# Reading a nanobody interface with a RelE/StbE toxin

Target: MIAVHFKPTFVRQFKKLPSDLQDEVIEKIHEFKHSKNHKKLKVHKLRGALKNYYSFSIDYKNRIVFQYENNREVVFVYIGDHNIYR

Starting nanobody: QVKLEESGGGSVQTGGSLRLTCAASGRTDDINVMGWFRQAPGKEREFVSGILKLLGIKGYADSVKGRFTISRDNAKNTVDLQMNSLKPEDTAIYYCAAPRLRGLRDGPSDYDYWGQGTQVTVSS

Predicted complex (target, then binder):
């Protein structure tokens, strides 16, 4: 199982989400902790300025961005619409 | 199976303090929220406080804000409710509860697991 840590910015963003999306995020985080689910979550490495970051899908619009600390630990840094962060 | 157990209930005078503890045991890996509800005689269960343990997000009913503090101890797998400045109106059976894979809610129908309750009595 992968250990998940959260940056304060992630927590603030989570609090602003609608309740139904918060529930979906919680479900997807639990799925993410099991690496067998990473393919269906579309876990992938980001490019360019975010080259040390990874992302996975919550739904068709929203994503989580994270970074590995090591093979078994990650830090979640962003959640929201992937089209609006730059 | 998940089991929730409350402790720390008792009797105190108005203005006193009590600390309730909820311990979770069994298959707890999908328990991410712990909530406290209370039920006075002849009334429905009402939300008191809750914590989304994964993110450290806390909630309080308006009637207890500033007097009650919820906290977690991940090492002990417990959630505590520190109750200060207690009033006779706080007299109730206090229940610990948890939903499955949901965020923090204030409705009892959103909660799947319940403890047996602990009595809190606040005398004049």
């Amino acid at each position: 199982m992968i250990a998940v840590h959260f940056k304060p910015t992630f927590v603030r963003q989570f609090k602003k989400l609608p309740s139904d999306l918060q529930d979906e995020v919680i479900e997807k985080i639990h799925e993410f902790k099991h690496s067998k689910n990473h393919k269906k979550l579309k876990v992938h490495k980001l490019r360019g300025a975010l080259k040390n970051y990874y992302s996975f899908s919550i739904d068709y619009k929203n994503r989580i961005v994270f970074q590995y600390e090591n093979n078994r630990e990650v830090v979640f840094v962003y959640i929201g619409d992937h089209n609006i962060y730059r | 199976q998940v089991k929730l157990e409350e402790s720390g209930g008792g009797s105190v005078q108005t203005g006193g303090s009590l600390r309730l503890t909820c311990a979770a045991s069994g298959r707890t890996d999908d328990i991410n929220v712990m909530g406290w509800f209370r039920q006075a005689p002849g009334k429905e269960r009402e939300f008191v406080s809750g914590i989304l343990k994964l993110l450290g997000i806390k909630g309080y009913a308006d009637s207890v804000k500033g007097r009650f503090t919820i906290s977690r101890d991940n090492a002990k797998n417990t959630v505590d409710l520190q109750m200060n400045s207690l009033k006779p109106e706080d007299t109730a059976i206090y229940y610990c509860a948890a939903p499955r894979l949901r965020g923090l809610r204030d409705g009892p129908s959103d909660y799947d697991y319940w403890g047996q309750g602990t009595q809190v009595t606040v005398s004049s």

The target is a type II toxin-antitoxin mRNA interferase of the RelE/StbE family from the Parcubacteria group, possibly just one domain of it. The site is a largely helical surface running from Phe10 to Lys33, joined by Phe6 on a strand. Numbering is sequential along each chain, with no antibody scheme applied.

At the start, the binder's CDR2 loop lays Leu52, Leu54, Leu55 and Ile57 against a mostly hydrophobic patch that includes the target's Phe6, Phe10, Phe14 and Ile26. In CDR3, Leu101 rests on the target's His30, while Arg102, Gly103 and Arg105 gather around its Asp23.

Every structure and effect on binding here comes from computation, not from a laboratory test. All substitutions are in the binder, and each mutant is built on and compared with the incumbent, the best design so far.

## The CDR1 and CDR3 loops

Problem: Is p.Met34Ile + p.Asp106Thr expected to increase affinity for the target?

Solution: Yes, an increase is expected, and this mutant becomes the incumbent. Neither position, 34 in CDR1 or 106 in CDR3, steadily touches the target before or after, so contacts do not explain the gain.

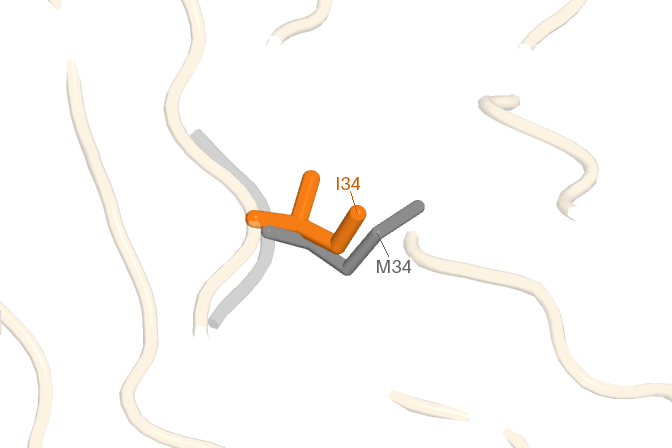
Close-up of p.Met34Ile, with the old side chain gray and the new one orange; target residues, blue in these views, are too distant to be drawn here. The close-ups each come from a single predicted structure, whose polar contacts are dashed; the text follows the consensus of the predictions, so the two can differ.

Problem: Assess whether p.Gly103Asn damages binding.

Solution: It doesn't; predicted binding improves, and the substitution is kept. Glycine offered only a backbone hydrogen bond to the target's Asp23. Asparagine hydrogen-bonds to Gln22 and Asp23 and lies against Ile26, while the binder's Arg102 gains a salt bridge to Glu27 and contact with His30. A modest side chain appears to use space that glycine left empty.

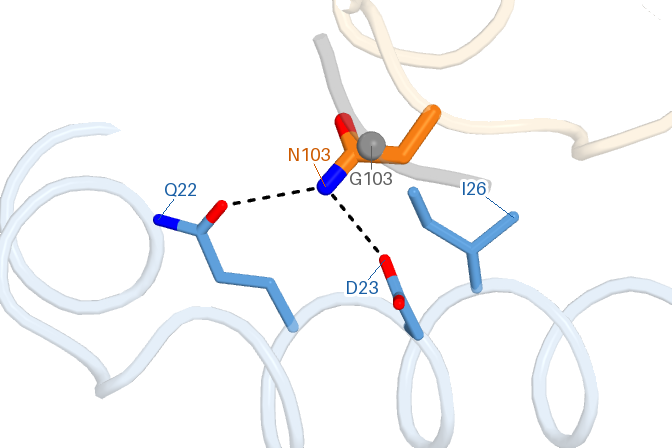
p.Gly103Asn beside the target's Gln22, Asp23 and Ile26.

Problem: Rate p.Arg105Ser as positive, negative or null for affinity.

Solution: Strongly negative, by prediction, so the incumbent stays. Arginine formed a salt bridge with the target's Asp23; with serine, no reliable binding arrangement emerges. Being short and neutral, serine probably cannot replace that charge pairing.

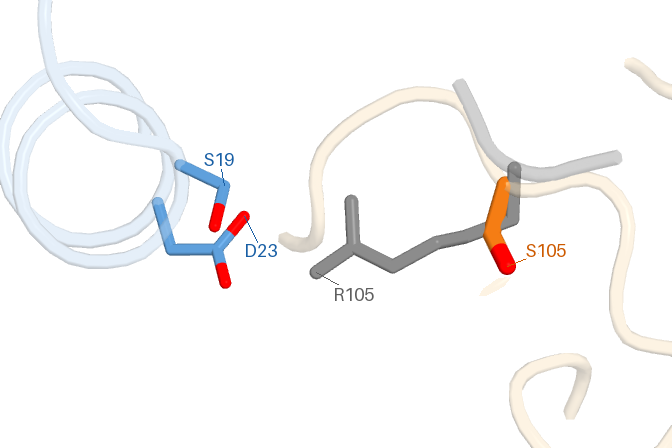
p.Arg105Ser with the target's Ser19 and Asp23.

## Across the three loops

Problem: Is p.Leu52Phe + p.Leu54Gln + p.Arg105His expected to raise affinity?

Solution: No; a large decrease is expected, and the mutant is dropped. Leu52 sat against the target's Phe14 and Ile26, Leu54 against Phe6 and Ile29, and Arg105 paired with Asp23. The complex now becomes uncertain. Added bulk, a polar amide on a greasy surface and the loss of a dependable positive charge could each contribute.

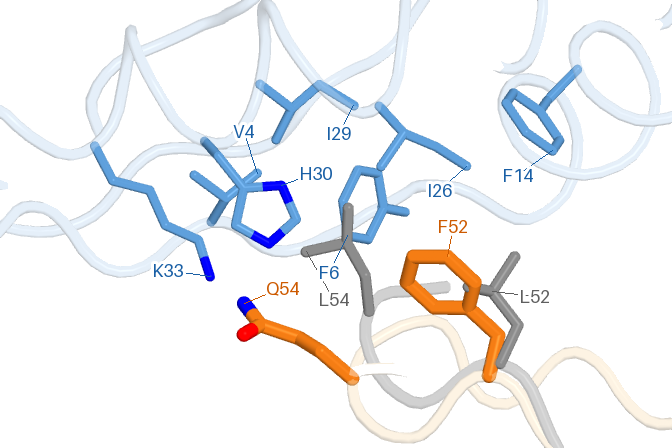
p.Leu54Gln and p.Leu52Phe laid onto the earlier pose, near the target's Phe6, Phe14, Ile26 and Ile29.

Problem: Assess whether p.Val33Thr harms binding.

Solution: It doesn't; modelled binding is stable, and the incumbent stands. Threonine resembles valine in shape, and neither keeps contact with the target from this CDR1 position.

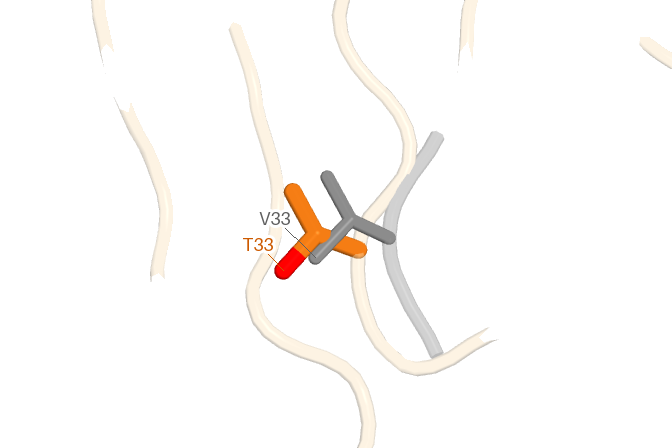
p.Val33Thr, with no target residue near enough to draw.

Problem: Rate p.Ile31Val + p.Pro99Ile + p.Asn103Ala as positive, negative or null.

Solution: Positive, as computed, and all three carry forward. Positions 31 and 99 remain without steady target contact. Ala103 gives up asparagine's hold on Ile26 and its hydrogen bond to Gln22, instead nestling against Gln22 and bonding to Asp23 through its backbone. The binder's Leu101 regains His30, and Arg102 moves from Glu27 and His30 to Asp23. Asparagine's amide thus seems dispensable, though no single substitution can take the credit.

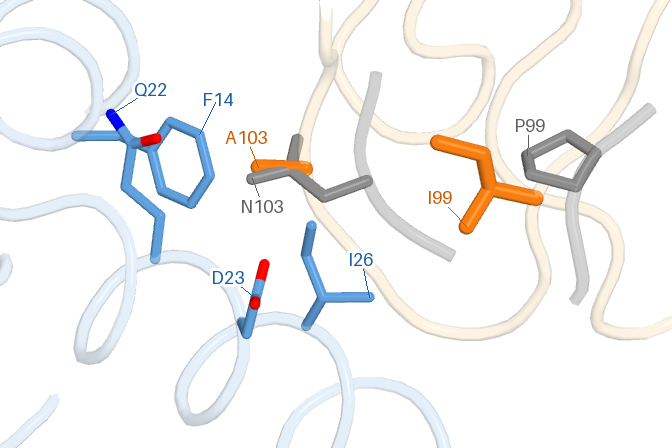
p.Asn103Ala and p.Pro99Ile with the target's Phe14, Gln22, Asp23 and Ile26.

## CDR2 and the phenylalanine patch

Problem: Should p.Leu54Ile + p.Leu55Val be expected to increase affinity?

Solution: No; a steep fall is expected, and neither is adopted. Ile54 retains leucine's contacts with the target's Phe6 and Ile29. Val55 still meets Phe6 and Phe14 but loses Phe10. Valine is one carbon shorter and may underfill the patch, although this pair cannot isolate the cause.

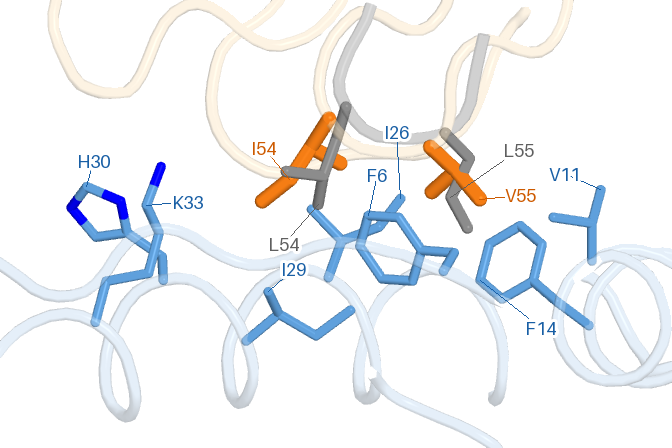
p.Leu54Ile and p.Leu55Val among the target's Phe6, Val11, Phe14 and Ile29.

Problem: Assess whether p.Lys53Leu damages binding.

Solution: It doesn't; predicted binding holds about level, so Lys53 stays. Despite its neighbours' contacts, position 53 does not steadily engage the target with either residue, which may explain why added hydrophobicity earns nothing.

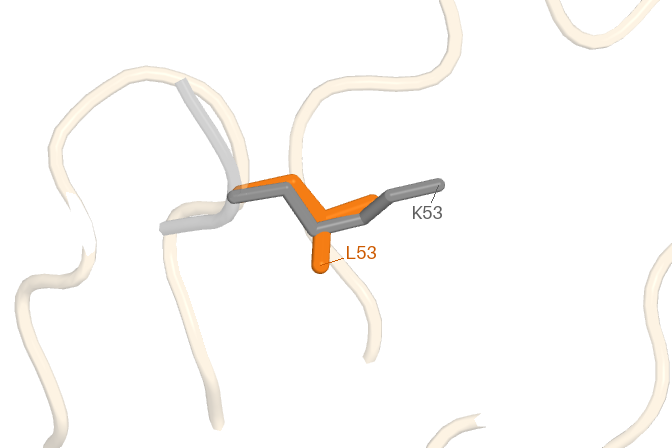
p.Lys53Leu, with no target residue in drawing range.

Problem: Rate p.Leu55Val + p.Arg105Lys as positive, negative or null.

Solution: Negative, by prediction; the incumbent remains. Lys105 preserves the salt bridge to the target's Asp23 and adds a hydrogen bond to Ser19. Val55, however, trades Phe6, Phe10 and Phe14 for Val11 alone, making it the likelier source of the loss.

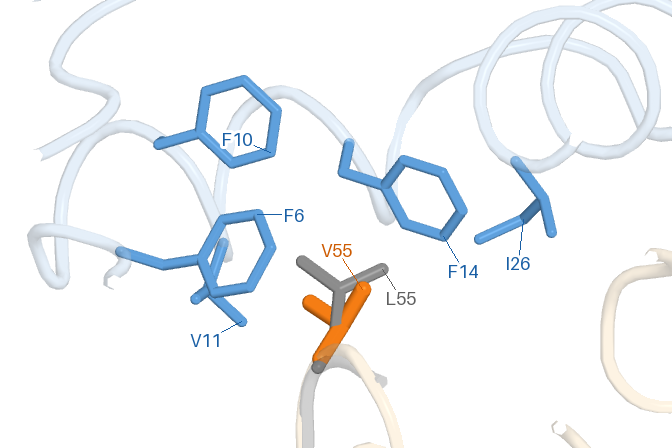
p.Leu55Val facing the target's Phe6, Phe10, Val11 and Phe14.

## Asp23 and the neighbouring hydrophobic surface

Problem: Is p.Arg102His + p.Arg105Tyr expected to strengthen binding?

Solution: No; much weaker binding is expected, and the mutant is set aside. Both arginines formed salt bridges with the target's Asp23, and without them the model finds no convincing complex. Largely neutral rings are presumably poor partners for this carboxylate.

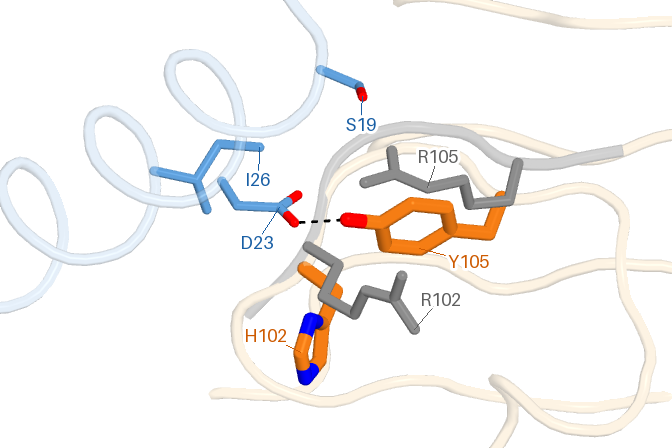
p.Arg102His and p.Arg105Tyr near the target's Ser19, Asp23 and Ile26.

Problem: Assess whether p.Leu54Val + p.Leu101Tyr + p.Arg102Asn impairs binding.

Solution: It does; predicted binding suffers badly, and nothing carries forward. The original residues met the target's Phe6 and Ile29, His30, and Asp23, respectively. The mutant shortens one, enlarges another and neutralizes the third. With its placement uncertain, the blame cannot be divided.

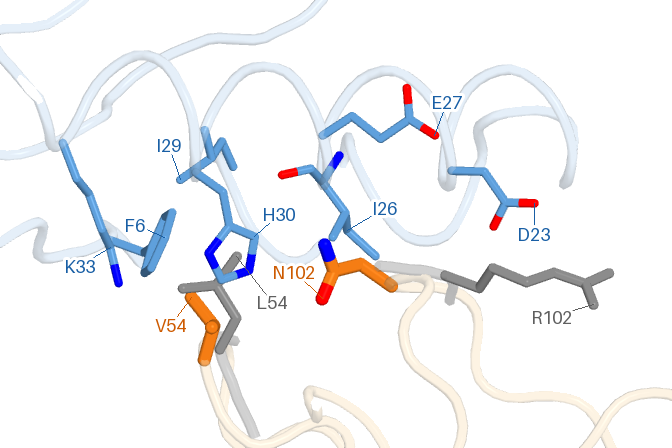
p.Arg102Asn and p.Leu54Val laid onto the earlier pose, near the target's Phe6, Asp23, Glu27 and Ile29.

Problem: Rate p.Asn32Ser + p.Leu54Ile + p.Ala103Pro as positive, negative or null.

Solution: Strongly negative in the model, so the incumbent holds. Asn32 only grazed the target's Ile26 and His30, Leu54 lay on Phe6 and Ile29, and Ala103 touched Gln22 and bonded to Asp23. No trustworthy pose remains. Proline is a plausible suspect, because it stiffens the loop and has no backbone NH to donate to Asp23.

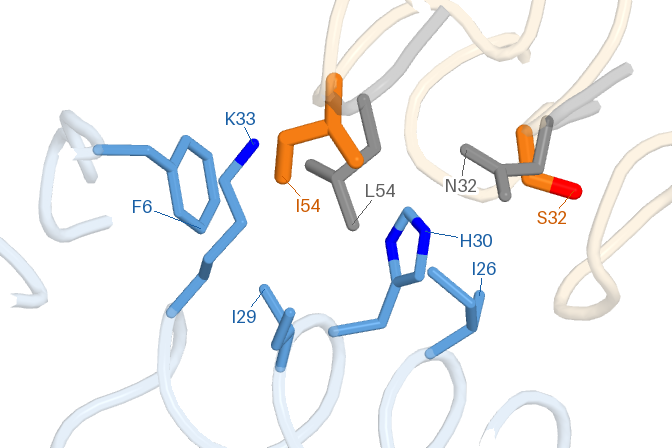
p.Leu54Ile and p.Asn32Ser with the target's Phe6, Ile26, Ile29 and His30.

Problem: Is p.Ile57Leu + p.Arg105Leu expected to increase affinity?

Solution: No; a large decrease is expected, and both are discarded. Ile57 fitted against the target's Val11, Phe14 and Lys15, and Arg105 paired with Asp23, but the mutant cannot be placed with confidence. Losing the charge at 105 may suffice, as with serine, leaving the effect of Leu57 unknown.

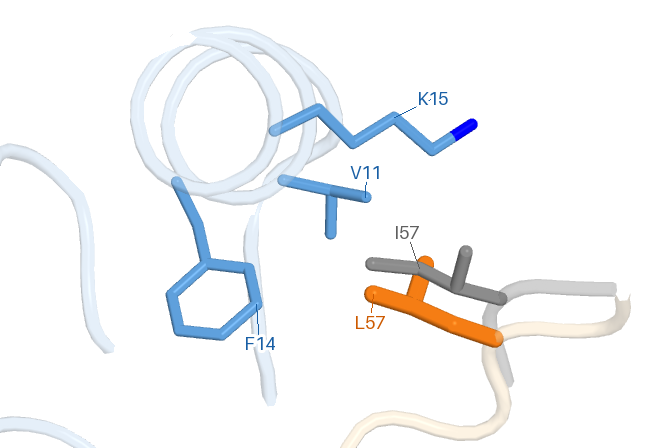
p.Ile57Leu beside the target's Val11, Phe14 and Lys15.

Problem: Assess whether p.Arg105Lys alone damages binding.

Solution: It doesn't; computed binding improves, giving a new incumbent. Lysine keeps the salt bridge with the target's Asp23 and adds a hydrogen bond to Ser19, so its flexible, charged arm seems to serve both. This also points to Val55 as the liability in the earlier pairing with Lys105.

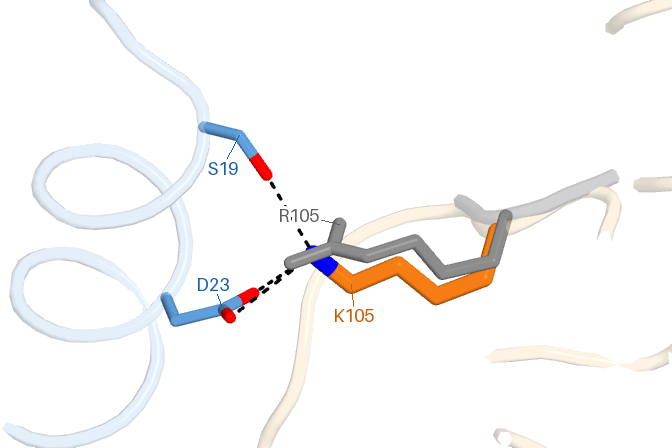
p.Arg105Lys with the target's Ser19 and Asp23.

## Around Ile26 and His30

Problem: Rate p.Leu52Val + p.Leu55Gln + p.Ala103Gly as positive, negative or null.

Solution: Strongly negative, as predicted; the incumbent is unchanged. Leu52 covered the target's Phe14 and Ile26, Leu55 its three phenylalanines, and Ala103 met Gln22 and Asp23. The mutant has no dependable pose. Glycine at 103 allowed a complex at the start, so the smaller and more polar CDR2 residues are the likelier causes.

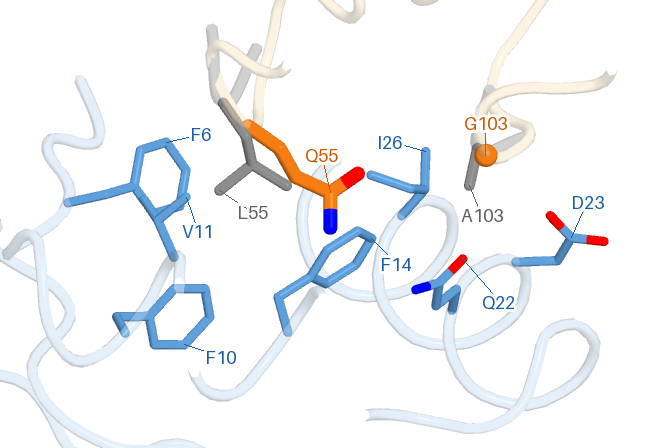
p.Leu55Gln and p.Ala103Gly laid onto the earlier pose, near the target's Phe6, Phe10, Phe14, Gln22 and Asp23.

Problem: Is p.Asn32Ser + p.Leu54Ile + p.Asp110Ala expected to raise affinity?

Solution: Yes, an increase is expected, and this mutant takes over as incumbent. Ser32 brushes the target's Ile26 and His30, where asparagine brushed Ile26. Ile54 keeps Phe6 but loses Ile29, and CDR3 position 110 has no steady contact either way. These contacts do not account for the gain. Tolerance of Ser32 and Ile54 does add suspicion to Pro103 in the earlier mutant, though the background differs.

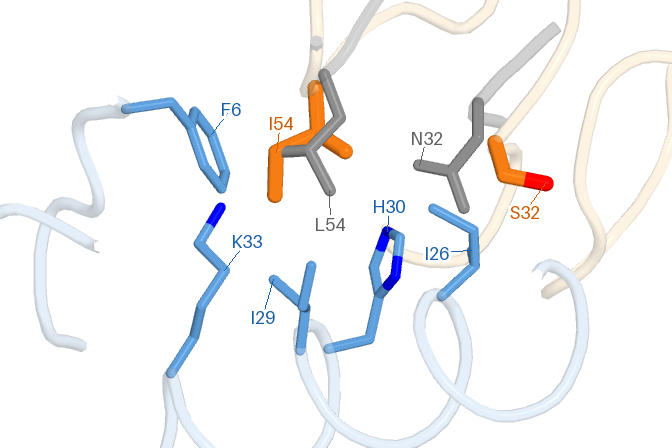
p.Leu54Ile and p.Asn32Ser near the target's Phe6, Ile26, Ile29 and His30.

Problem: Assess whether p.Asp30Gly harms binding.

Solution: It doesn't; predicted binding is about the same, and Asp30 is retained. Both residues merely skim the target's His30 from CDR1, so this side chain probably contributes little.

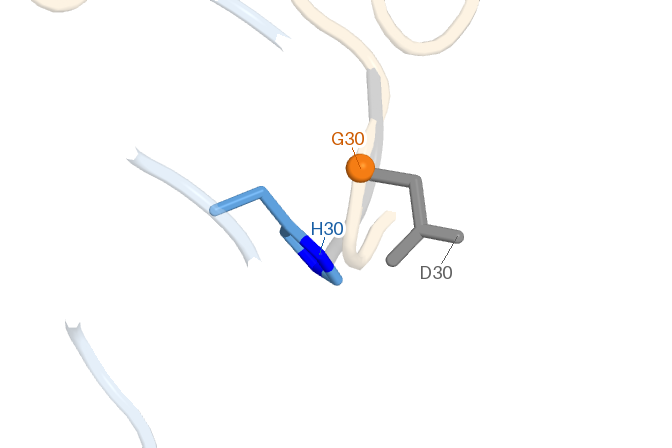
p.Asp30Gly next to the target's His30.

Problem: Rate p.Leu52Tyr + p.Leu101Phe as positive, negative or null.

Solution: Strongly negative, by computation, and the incumbent stays. Tyr52 still meets the target's Phe14 and Ile26, Phe101 still meets His30, and the binder's Ile54 even gains Ile29, His30 and Lys33. No lost contact explains the drop; the larger rings may strain the fit.

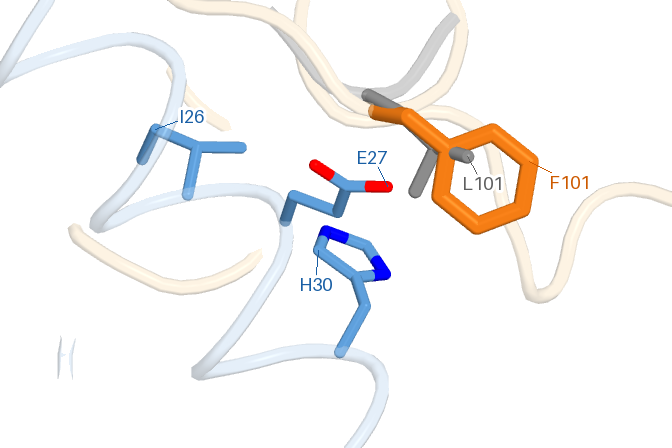
p.Leu101Phe with the target's Ile26, Glu27 and His30.

## What the target asks of a binder

The best design overall has a confidently modelled interface and is predicted to bind far better than the start. It carries p.Ile31Val + p.Asn32Ser + p.Met34Ile + p.Leu54Ile + p.Pro99Ile + p.Gly103Ala + p.Arg105Lys + p.Asp106Thr + p.Asp110Ala.

Final nanobody: QVKLEESGGGSVQTGGSLRLTCAASGRTDDVSVIGWFRQAPGKEREFVSGILKILGIKGYADSVKGRFTISRDNAKNTVDLQMNSLKPEDTAIYYCAAIRLRALKTGPSAYDYWGQGTQVTVSS

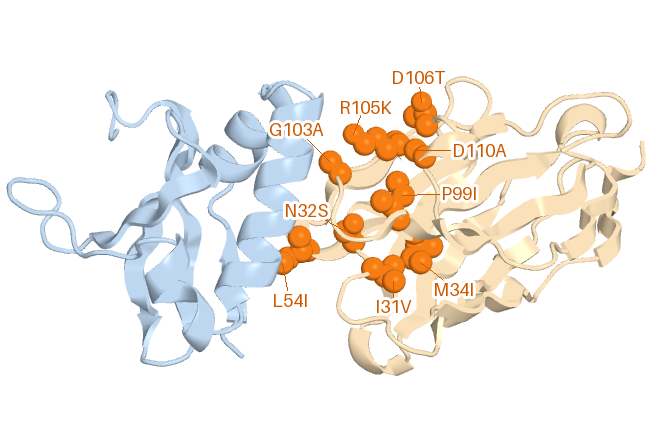
The whole final complex, with the target pale blue, the binder pale orange and side chains that differ from the start as orange spheres.

In CDR2, the predictions favor medium-sized aliphatic side chains: Leu52 on the target's Phe14 and Ile26, isoleucine or leucine at 54 on Phe6, Leu55 on Phe6, Phe10 and Phe14, and Ile57 on Val11, Phe14 and Lys15.

In CDR3, they favor a long, positive side chain at 105, preferably lysine, to reach the target's Asp23 and Ser19. Position 103 suits a small residue such as alanine, touching Gln22 with its backbone free to bond to Asp23. Arg102 by Asp23 and Leu101 on His30 complete the interface, though neither was varied alone.

The clearest things to avoid, according to the predictions, are removing the charge at 105 and shortening Leu55. Aromatic rings at 52 or 101, glutamine at 54 or 55, neutral residues at 102 and proline at 103 also accompany large predicted losses, but only in combination, so each is a weaker warning.